# Nanobody edits against an IS3 family transposase

The target was an IS3 family transposase from Bacilli, possibly a single domain of the protein.

Target sequence: MRNVELYQTISSLHEEKNYSITQLCQLAGIARSSYYKWVKWQPSKKEMANRKLAKEIKKKYDSKKGAIGYRQIRMQINRKLKKQYSRNRYYRLMKAIGIKAVIKKSVPLI

Starting nanobody (VHH), numbered sequentially along the chain: QVQLQESGGGLVQAGGSLRLSCAASERIFTRYFMGWFRQAPGREREFLAQINPIGGSTYYAESVKDRTTISRDNAKNTVYLEMNNLNADDTGIYFCAAFPGGGAFLFDGSAYWGQGTQVTVSS

Computed backbone of the complex, before any changes:
């Protein structure tokens, strides 16, 4: 996804200034196929589900004012939605929306 | 500043159609996927339709795809939503959005949003 701004620039230069997509991709050092994959992008059923889940995570996190870890978020939301979404899915979505899990410190002495 | 402006909302009779417009700045229009969402009172904002930056690819939510069309007019930097056979469940605030596509679709905060236009469907 780091290339999204580059794709957007190629799109605008092509549409507004009539520069060649092939030449723009060559100058940018990217494959034309990568550009057209972005242009043709559509949300998958998984992405639509992830959008719904991300909103539930955000809502739960905000309702607890950030004092809830991702394990508790996962357990509560999976129970609410009657789903068994994986730990990695929650971790990825929380990272992507900028939420850090609260880690309860059970401390060894230093 | 937001550079998306919806128009065309209002009162519509059940069984009728809506036709909404969203004017976007040139810098947004050629760089972003454009989409339409709606929000009924007390509900989460619902995705309806999207169109890619160049107009060759559209995608519709399954619940509305049989009666919905998204289109764009590049000369006017404007995206349109047409929806037919309206019913009371179509009442809500309709939002235009501009988003970069891919993973950014996951987040309302990754998109530019219009102010919204109210559509009310009467019986």
């Amino acid at each position: 996804m780091r290339n999204v701004e580059l794709y957007q620039t190629i799109s605008s230069l092509h549409e507004e200034k009539n520069y060649s997509i092939t030449q723009l991709c060559q100058l940018a050092g990217i494959a034309r196929s990568s550009y057209y994959k972005w242009v043709k992008w559509q949300p998958s059923k998984k992405e639509m589900a992830n959008r719904k889940l991300a909103k539930e995570i955000k809502k739960k996190y905000d309702s607890k004012k950030g004092a809830i870890g991702y394990r508790q978020i996962r357990m509560q939301i999976n129970r609410k939605l009657k789903k068994q979404y994986s730990r990695n899915r929650y971790y990825r979505l929380m990272k992507a929306i900028g939420i850090k899990a609260v880690i309860k410190k059970s401390v060894p002495l230093i | 500043q937001v550079q998306l402006q919806e128009s065309g909302g209002g009162l519509v009779q059940a069984g009728g159609s809506l036709r909404l417009s969203c004017a976007a700045s040139e810098r947004i229009f050629t760089r972003y996927f454009m989409g339409w969402f709606r929000q009924a009172p007390g509900r989460e904002r619902e995705f309806l339709a999207q169109i890619n930056p160049i107009g060759g690819s559209t995608y519709y939510a399954e619940s509305v795809k049989d009666r919905t069309t998204i289109s764009r007019d590049n000369a006017k930097n404007t995206v349109y939503l047409e929806m037919n056979n309206l019913n009371a469940d179509d009442t809500g605030i309709y939002f235009c959005a501009a988003f970069p596509g891919g993973g950014a679709f996951l987040f309302d905060g990754s998109a530019y949003w219009g102010q919204g236009t109210q559509v009310t469907v009467s019986s």

The site was largely helical. It ran from the target's polar Gln8–Glu16 stretch, across Trp38, Val39 and the Trp41–Pro43 loop, to a helix bearing Arg51 and Lys55, with Ala96 and Ile97 nearby. All structures and outcomes here were computed by a prediction model, and real binding may differ. Each trial was compared with the incumbent, the best design up to that point.

## CDR1 and the central tryptophans

Trial 1 combined Thr30→Ile with Gly103→Arg, and predicted affinity rose. Ile30 gave up threonine's hydrogen bond to target Glu16 but kept the packing against Ser12, Glu15 and Glu16 and the backbone bond to Ser11. Arg103 only grazed the target, while binder Asn52 gained a hydrogen bond to the target's Trp41 backbone. Neither edit could be credited alone, and both were carried forward.

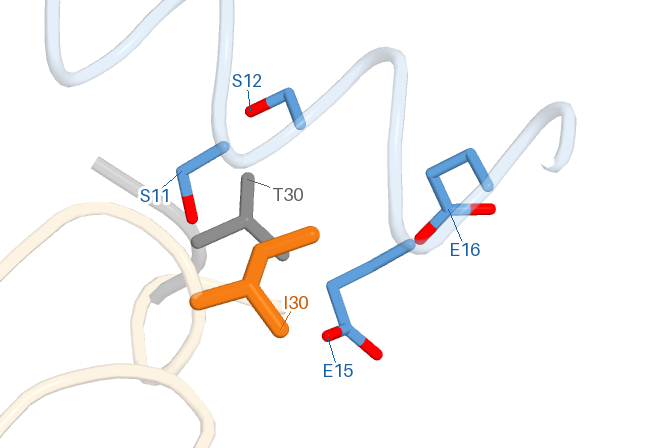
Thr30→Ile beside target Ser11, Ser12, Glu15 and Glu16, with the old side chain gray, the new one orange and target residues blue. Here and below, any dashes link polar atoms that lie close in one sampled model; a bond that most other predictions lack is treated as absent in the text.

Trial 2, with Ser57→Asp, Gly102→Pro and Ser110→Tyr, was predicted to be advantageous. Asp57 formed a salt bridge with target Lys40, where serine had held no stable contact. Pro102 packed against target Trp41, which glycine had only brushed, and may also have stiffened CDR3. Tyr110 scarcely reached target Ala96, and Ile30 lost its backbone bond. All three edits joined the incumbent.

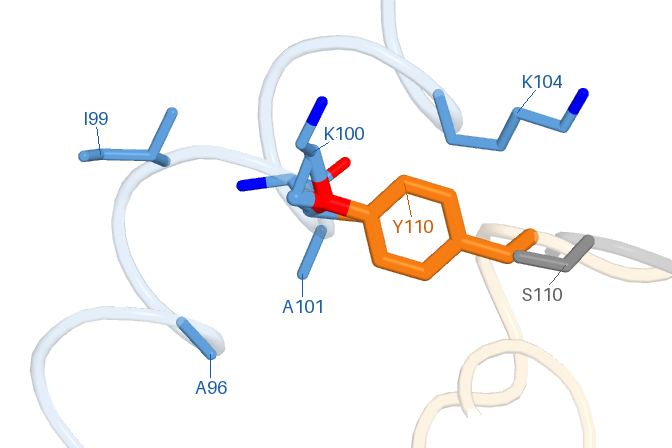
Ser110→Tyr near target Ala96, Ile99 and Lys100.

In trial 3, Pro102→Arg and Tyr110→His sent predicted affinity down sharply. No reliable pose emerged. Since Tyr110 had contributed little contact, losing proline's ring against target Trp41 seemed the likelier cause.

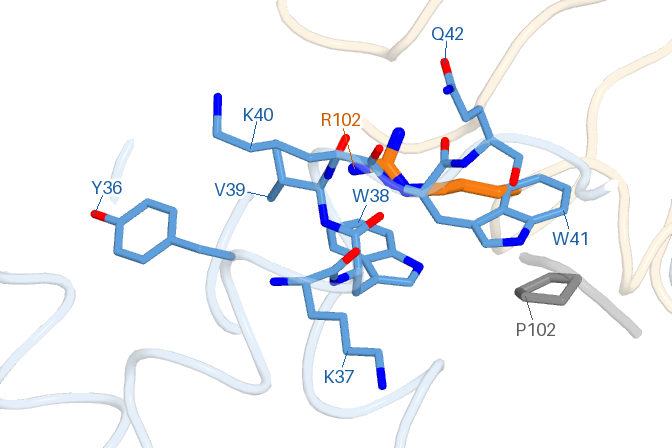
Pro102→Arg, overlaid on the incumbent's pose, near target Trp38, Lys40 and Trp41.

Trial 4 paired Phe33→Lys with Ile54→Leu and was predicted to be severely damaging. The model could not place the binder with confidence. Phe33 had lain against target Trp38 and Trp41, and a flexible, charged lysine probably replaced that ring poorly. Ile54's packing on target Ser11 may also have mattered.

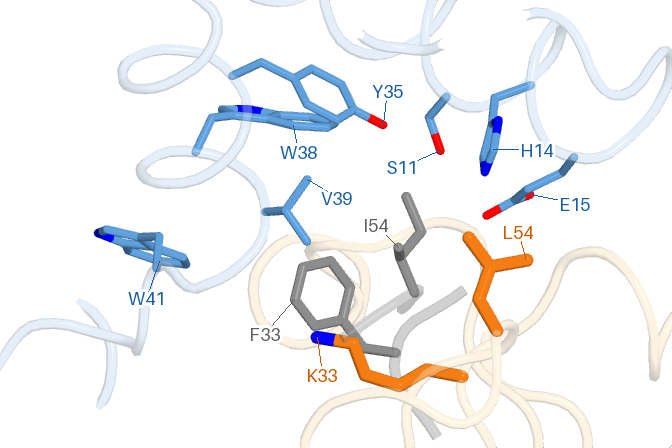
Phe33→Lys and Ile54→Leu with target Ser11, Glu15, Trp38 and Trp41.

## Around the target's Trp41–Pro43 loop

Predicted affinity fell steeply with trial 5's Phe33→Leu, Phe105→Leu and Tyr112→Phe. The pose became uncertain. Phe105 had spanned target Trp41, Pro43, Glu47, Met48 and Arg51, whereas Tyr112 had no lasting contact. Leucine kept the hydrophobic character at binder positions 33 and 105, but presumably lacked the broad, flat face of the rings.

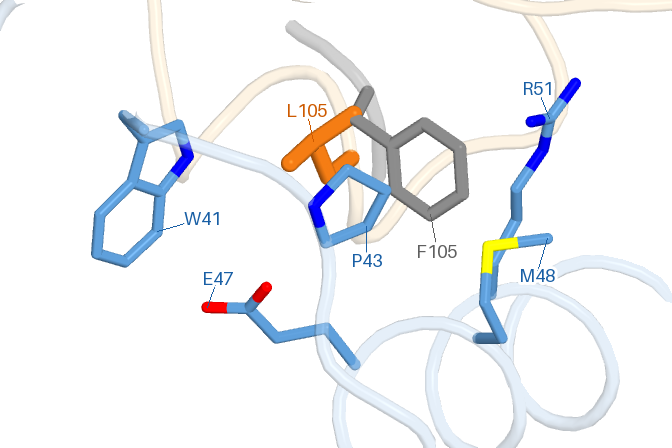
Phe105→Leu among target Trp41, Pro43, Glu47, Met48 and Arg51.

Gln50→Arg and Phe99→Tyr, in trial 6, were predicted to be highly damaging. No dependable complex was found. Both original residues had packed on target Trp41, and Gln50 had also hydrogen-bonded to its backbone. A longer, charged side chain or an added hydroxyl may have crowded this spot.

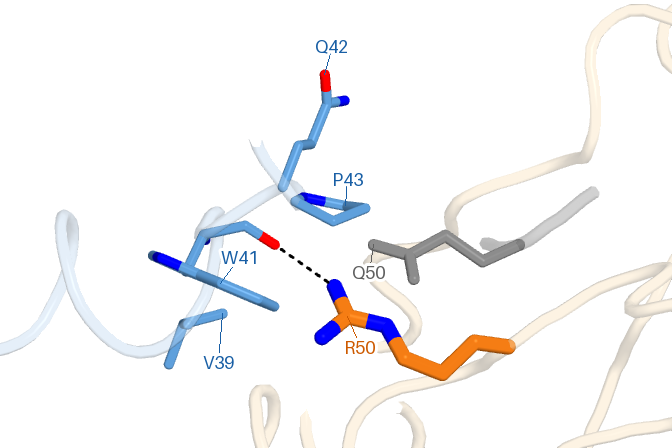
Gln50→Arg near target Val39, Trp41, Gln42 and Pro43.

Trial 7 introduced Ile54→Tyr, Pro100→Tyr and Leu106→Phe, and predicted affinity dropped heavily. Ile54 had touched target Ser11, Pro100 had made a backbone hydrogen bond to Trp38, and Leu106 had packed on Asn50 and Arg51. Each edit added bulk, but without a credible pose no particular clash could be identified.

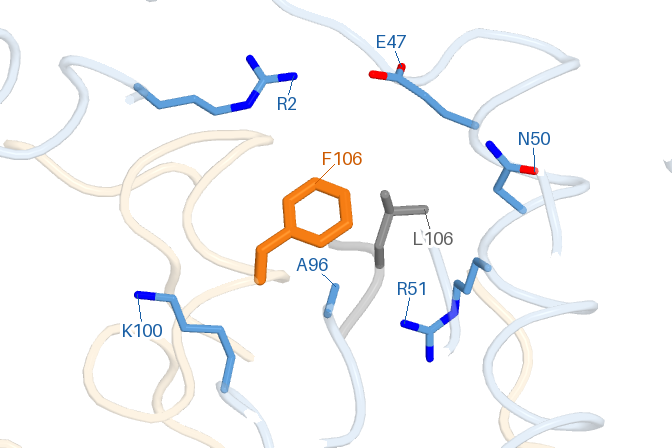
Leu106→Phe, overlaid on the incumbent's pose, near target Glu47, Asn50 and Arg51.

Trial 8 made Ile54→Thr and Phe105→Val, a pair predicted to be very damaging. Docking was again uncertain. Valine was probably too short to cover the target surface from Trp41 to Arg51, although the smaller, more polar Thr54 could have contributed.

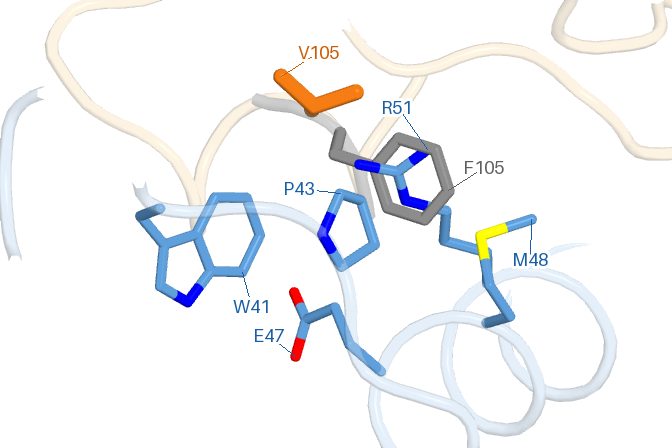
Phe105→Val with target Trp41, Pro43, Met48 and Arg51.

## CDR1 and the target's first helix

With Phe29→Val and Ala104→Gly in trial 9, predicted affinity rose. Neither position held a stable target contact before or after. Elsewhere, binder Arg27 gained packing on target Glu16, Arg31 a hydrogen bond to Ser12, and Tyr32 packing on Gln8. The effect was apparently indirect, perhaps a resettling of CDR1 against the helix. Both edits were kept.

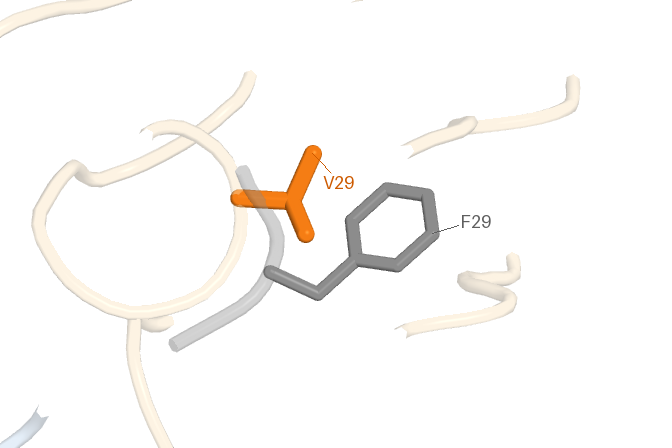
Phe29→Val, with no target residue close enough to be drawn.

Trial 10 brought Ile30→Arg, Arg103→Gly and Gly109→Ser, and predicted affinity fell. Arg30 formed a salt bridge with target Glu15 but lost isoleucine's packing on Ser12 and Glu16. Binder Arg31 took over Arg27's salt bridge to target Glu16 and stopped packing on Gln8. Positions 103 and 109 stayed clear of the target. The extra charge pairing seemed not to repay the lost packing.

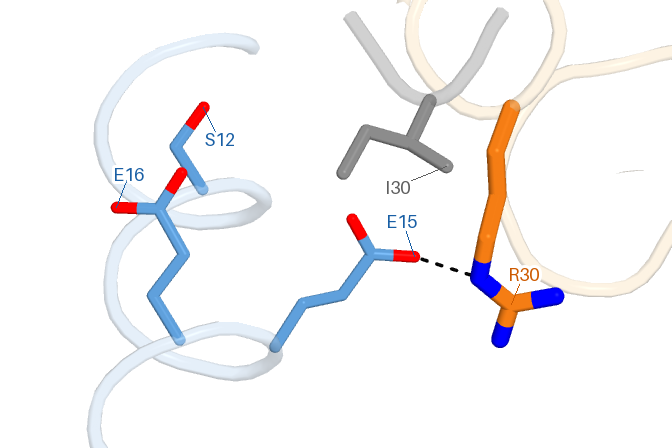
Ile30→Arg beside target Ser12, Glu15 and Glu16.

## CDR2 and CDR3 along the target's loop

Trial 11's Tyr59→Leu and Gly101→Trp were predicted to be strongly damaging. The binder had no convincing placement. Tyr59 had packed on target Gln42 and Pro43 and hydrogen-bonded to the Pro43 backbone, a bond leucine's side chain could not supply. Gly101 had just skimmed target Trp38, perhaps with no room for a large ring.

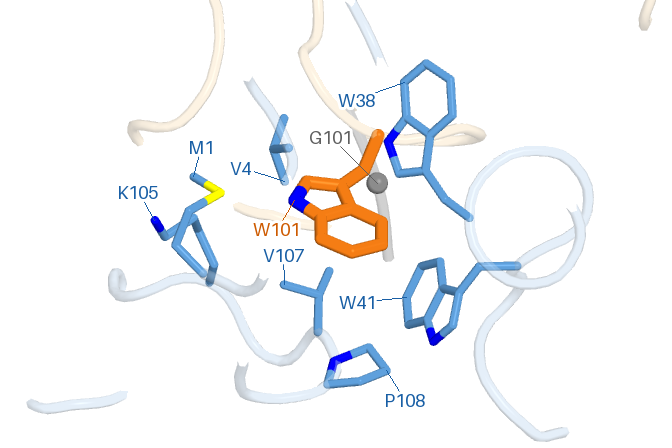
Gly101→Trp near target Val4, Trp38 and Trp41.

In trial 12, Phe33→Val, Asp57→Glu and Tyr59→Leu lowered predicted affinity drastically. The pose was unresolved. Asp57 by then only grazed target Lys40, so suspicion fell on the lost rings: Phe33 against target Trp38, Val39 and Trp41, and Tyr59 against Gln42 and Pro43.

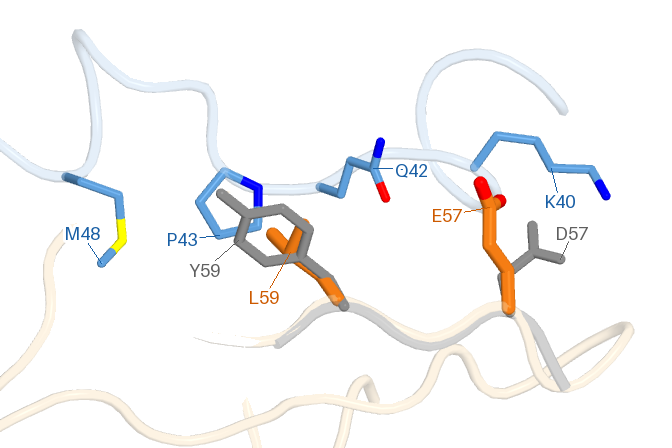
Tyr59→Leu and Asp57→Glu, overlaid on the incumbent's pose, near target Lys40, Gln42 and Pro43.

Predicted affinity fell in trial 13, which combined Pro100→Tyr and Phe105→Leu. Tyr100 kept the backbone bond to target Trp38 and added packing on Val4 and Gln8. Leu105 retained target Trp41, Pro43 and the backbone bond to Arg51, but no longer packed on Glu47, Met48 or Arg51. Binder Gln50 also lost its hydrogen bond. The shorter reach at 105 plausibly outweighed tyrosine's gains.

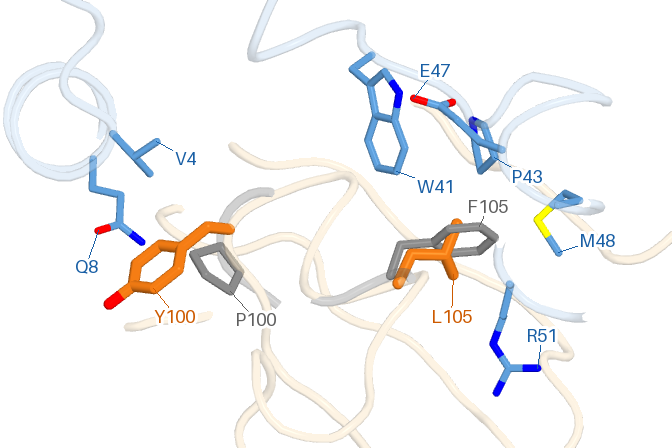
Phe105→Leu and Pro100→Tyr with target Val4, Gln8, Trp41, Met48 and Arg51.

## The target's Arg51 helix and the flanking surfaces

Trial 14, Gly101→Ser with Leu106→Phe, was predicted to be badly damaging. Ser101 touched target Val4 and Trp38 only lightly. Phe106 kept target Asn50 and Arg51 and traded Glu47 for Ala54 and Ile97. However, binder framework residues Phe37 and Arg45 lost their contacts with target Arg51, and Tyr59 lost its hydrogen bond. Added bulk at either edited position may have shifted the binder.

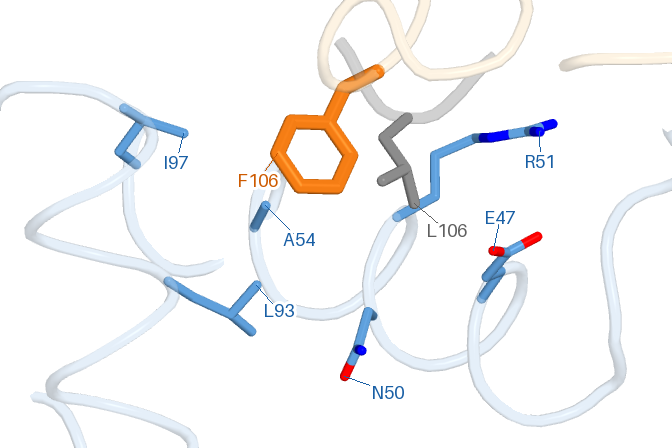
Leu106→Phe among target Glu47, Asn50, Arg51, Ala54 and Ile97.

Pro100→Gly and Phe107→Met in trial 15 were predicted to be tolerated, with essentially no change. Gly100 preserved the backbone bond to target Trp38, which needed no side chain. Phe107 had covered target Ala54, Leu93, Ala96 and Ile97, whereas Met107 kept only Ile97. Binder Leu106 picked up target Leu93, perhaps compensating. The incumbent stayed.

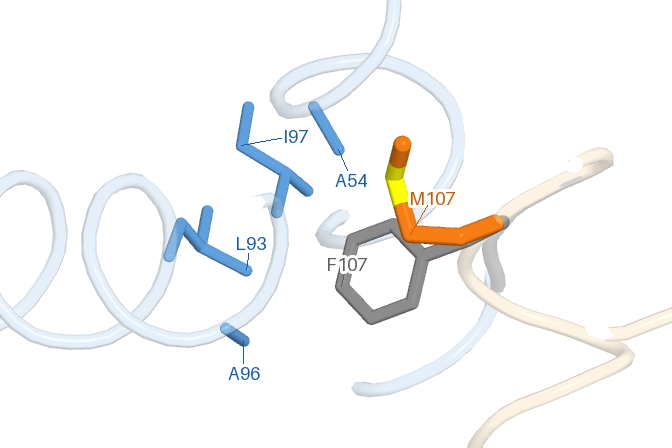
Phe107→Met beside target Ala54, Leu93, Ala96 and Ile97.

Trial 16 made Arg27→Asn and Phe33→Leu, and predicted affinity plunged. No trustworthy pose remained. Neutral asparagine could not reproduce Arg27's salt bridge to target Glu16, and leucine removed the ring that had met target Trp38, Val39 and Trp41. Either loss could have been responsible.

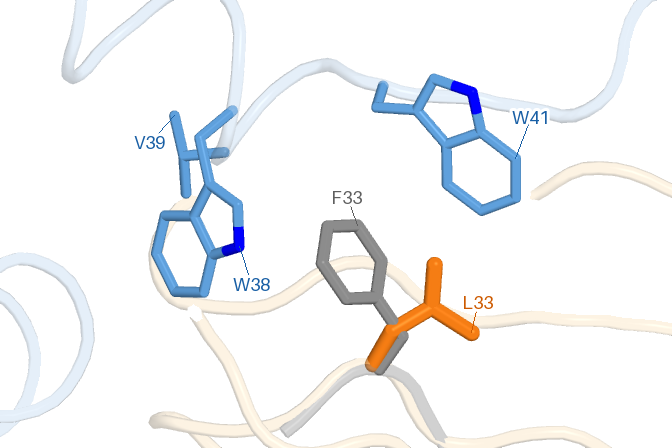
Phe33→Leu, overlaid on the incumbent's pose, near target Trp38, Val39 and Trp41.

## The overall design

The best design came from trial 9 and carried Phe29→Val, Thr30→Ile, Ser57→Asp, Gly102→Pro, Gly103→Arg, Ala104→Gly and Ser110→Tyr. Its predicted affinity was far above that of the start, and its interface was modelled with confidence.

Final sequence: QVQLQESGGGLVQAGGSLRLSCAASERIVIRYFMGWFRQAPGREREFLAQINPIGGDTYYAESVKDRTTISRDNAKNTVYLEMNNLNADDTGIYFCAAFPGPRGFLFDGYAYWGQGTQVTVSS

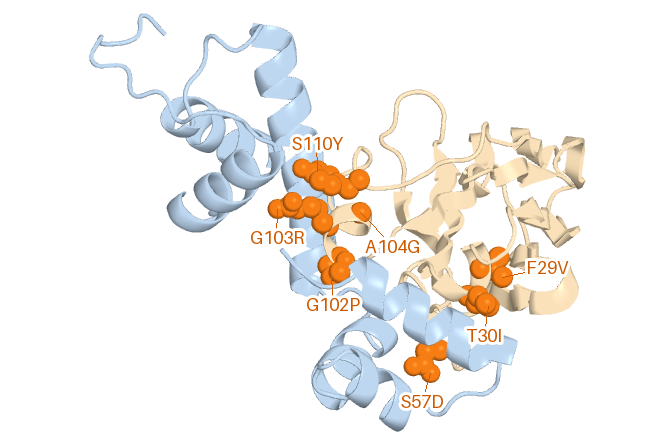
The whole final complex, with the target pale blue, the binder pale orange and side chains that differ from the start as orange spheres.

## What the target wanted

The predictions favored rings around the target's Trp38–Pro43 segment: binder Phe33, Tyr59, Phe99, Pro102 and Phe105. Every variant replacing one of these fared worse, though always alongside other edits. Binder Gln50 and Asn52 supplied neutral hydrogen-bonding groups for the target backbone there.

Along the target's first helix, the favored design packed Ile30 against the surface, with Arg31 hydrogen-bonding to target Gln8 and Ser12 and Arg27 pairing with Glu16. At the other end, binder Asp108 met target Arg51 and Lys55, flanked by hydrophobic Leu106 and Phe107. Binder positions 100 and 107 appeared more forgiving, accepting glycine and methionine together.

The predictions argued against smaller aliphatic residues at binder positions 33, 59 and 105, added bulk at 101 and 106, and arginine at 30, 50 or 102. Overall, they favored keeping the central packing intact over gaining new contacts at its expense.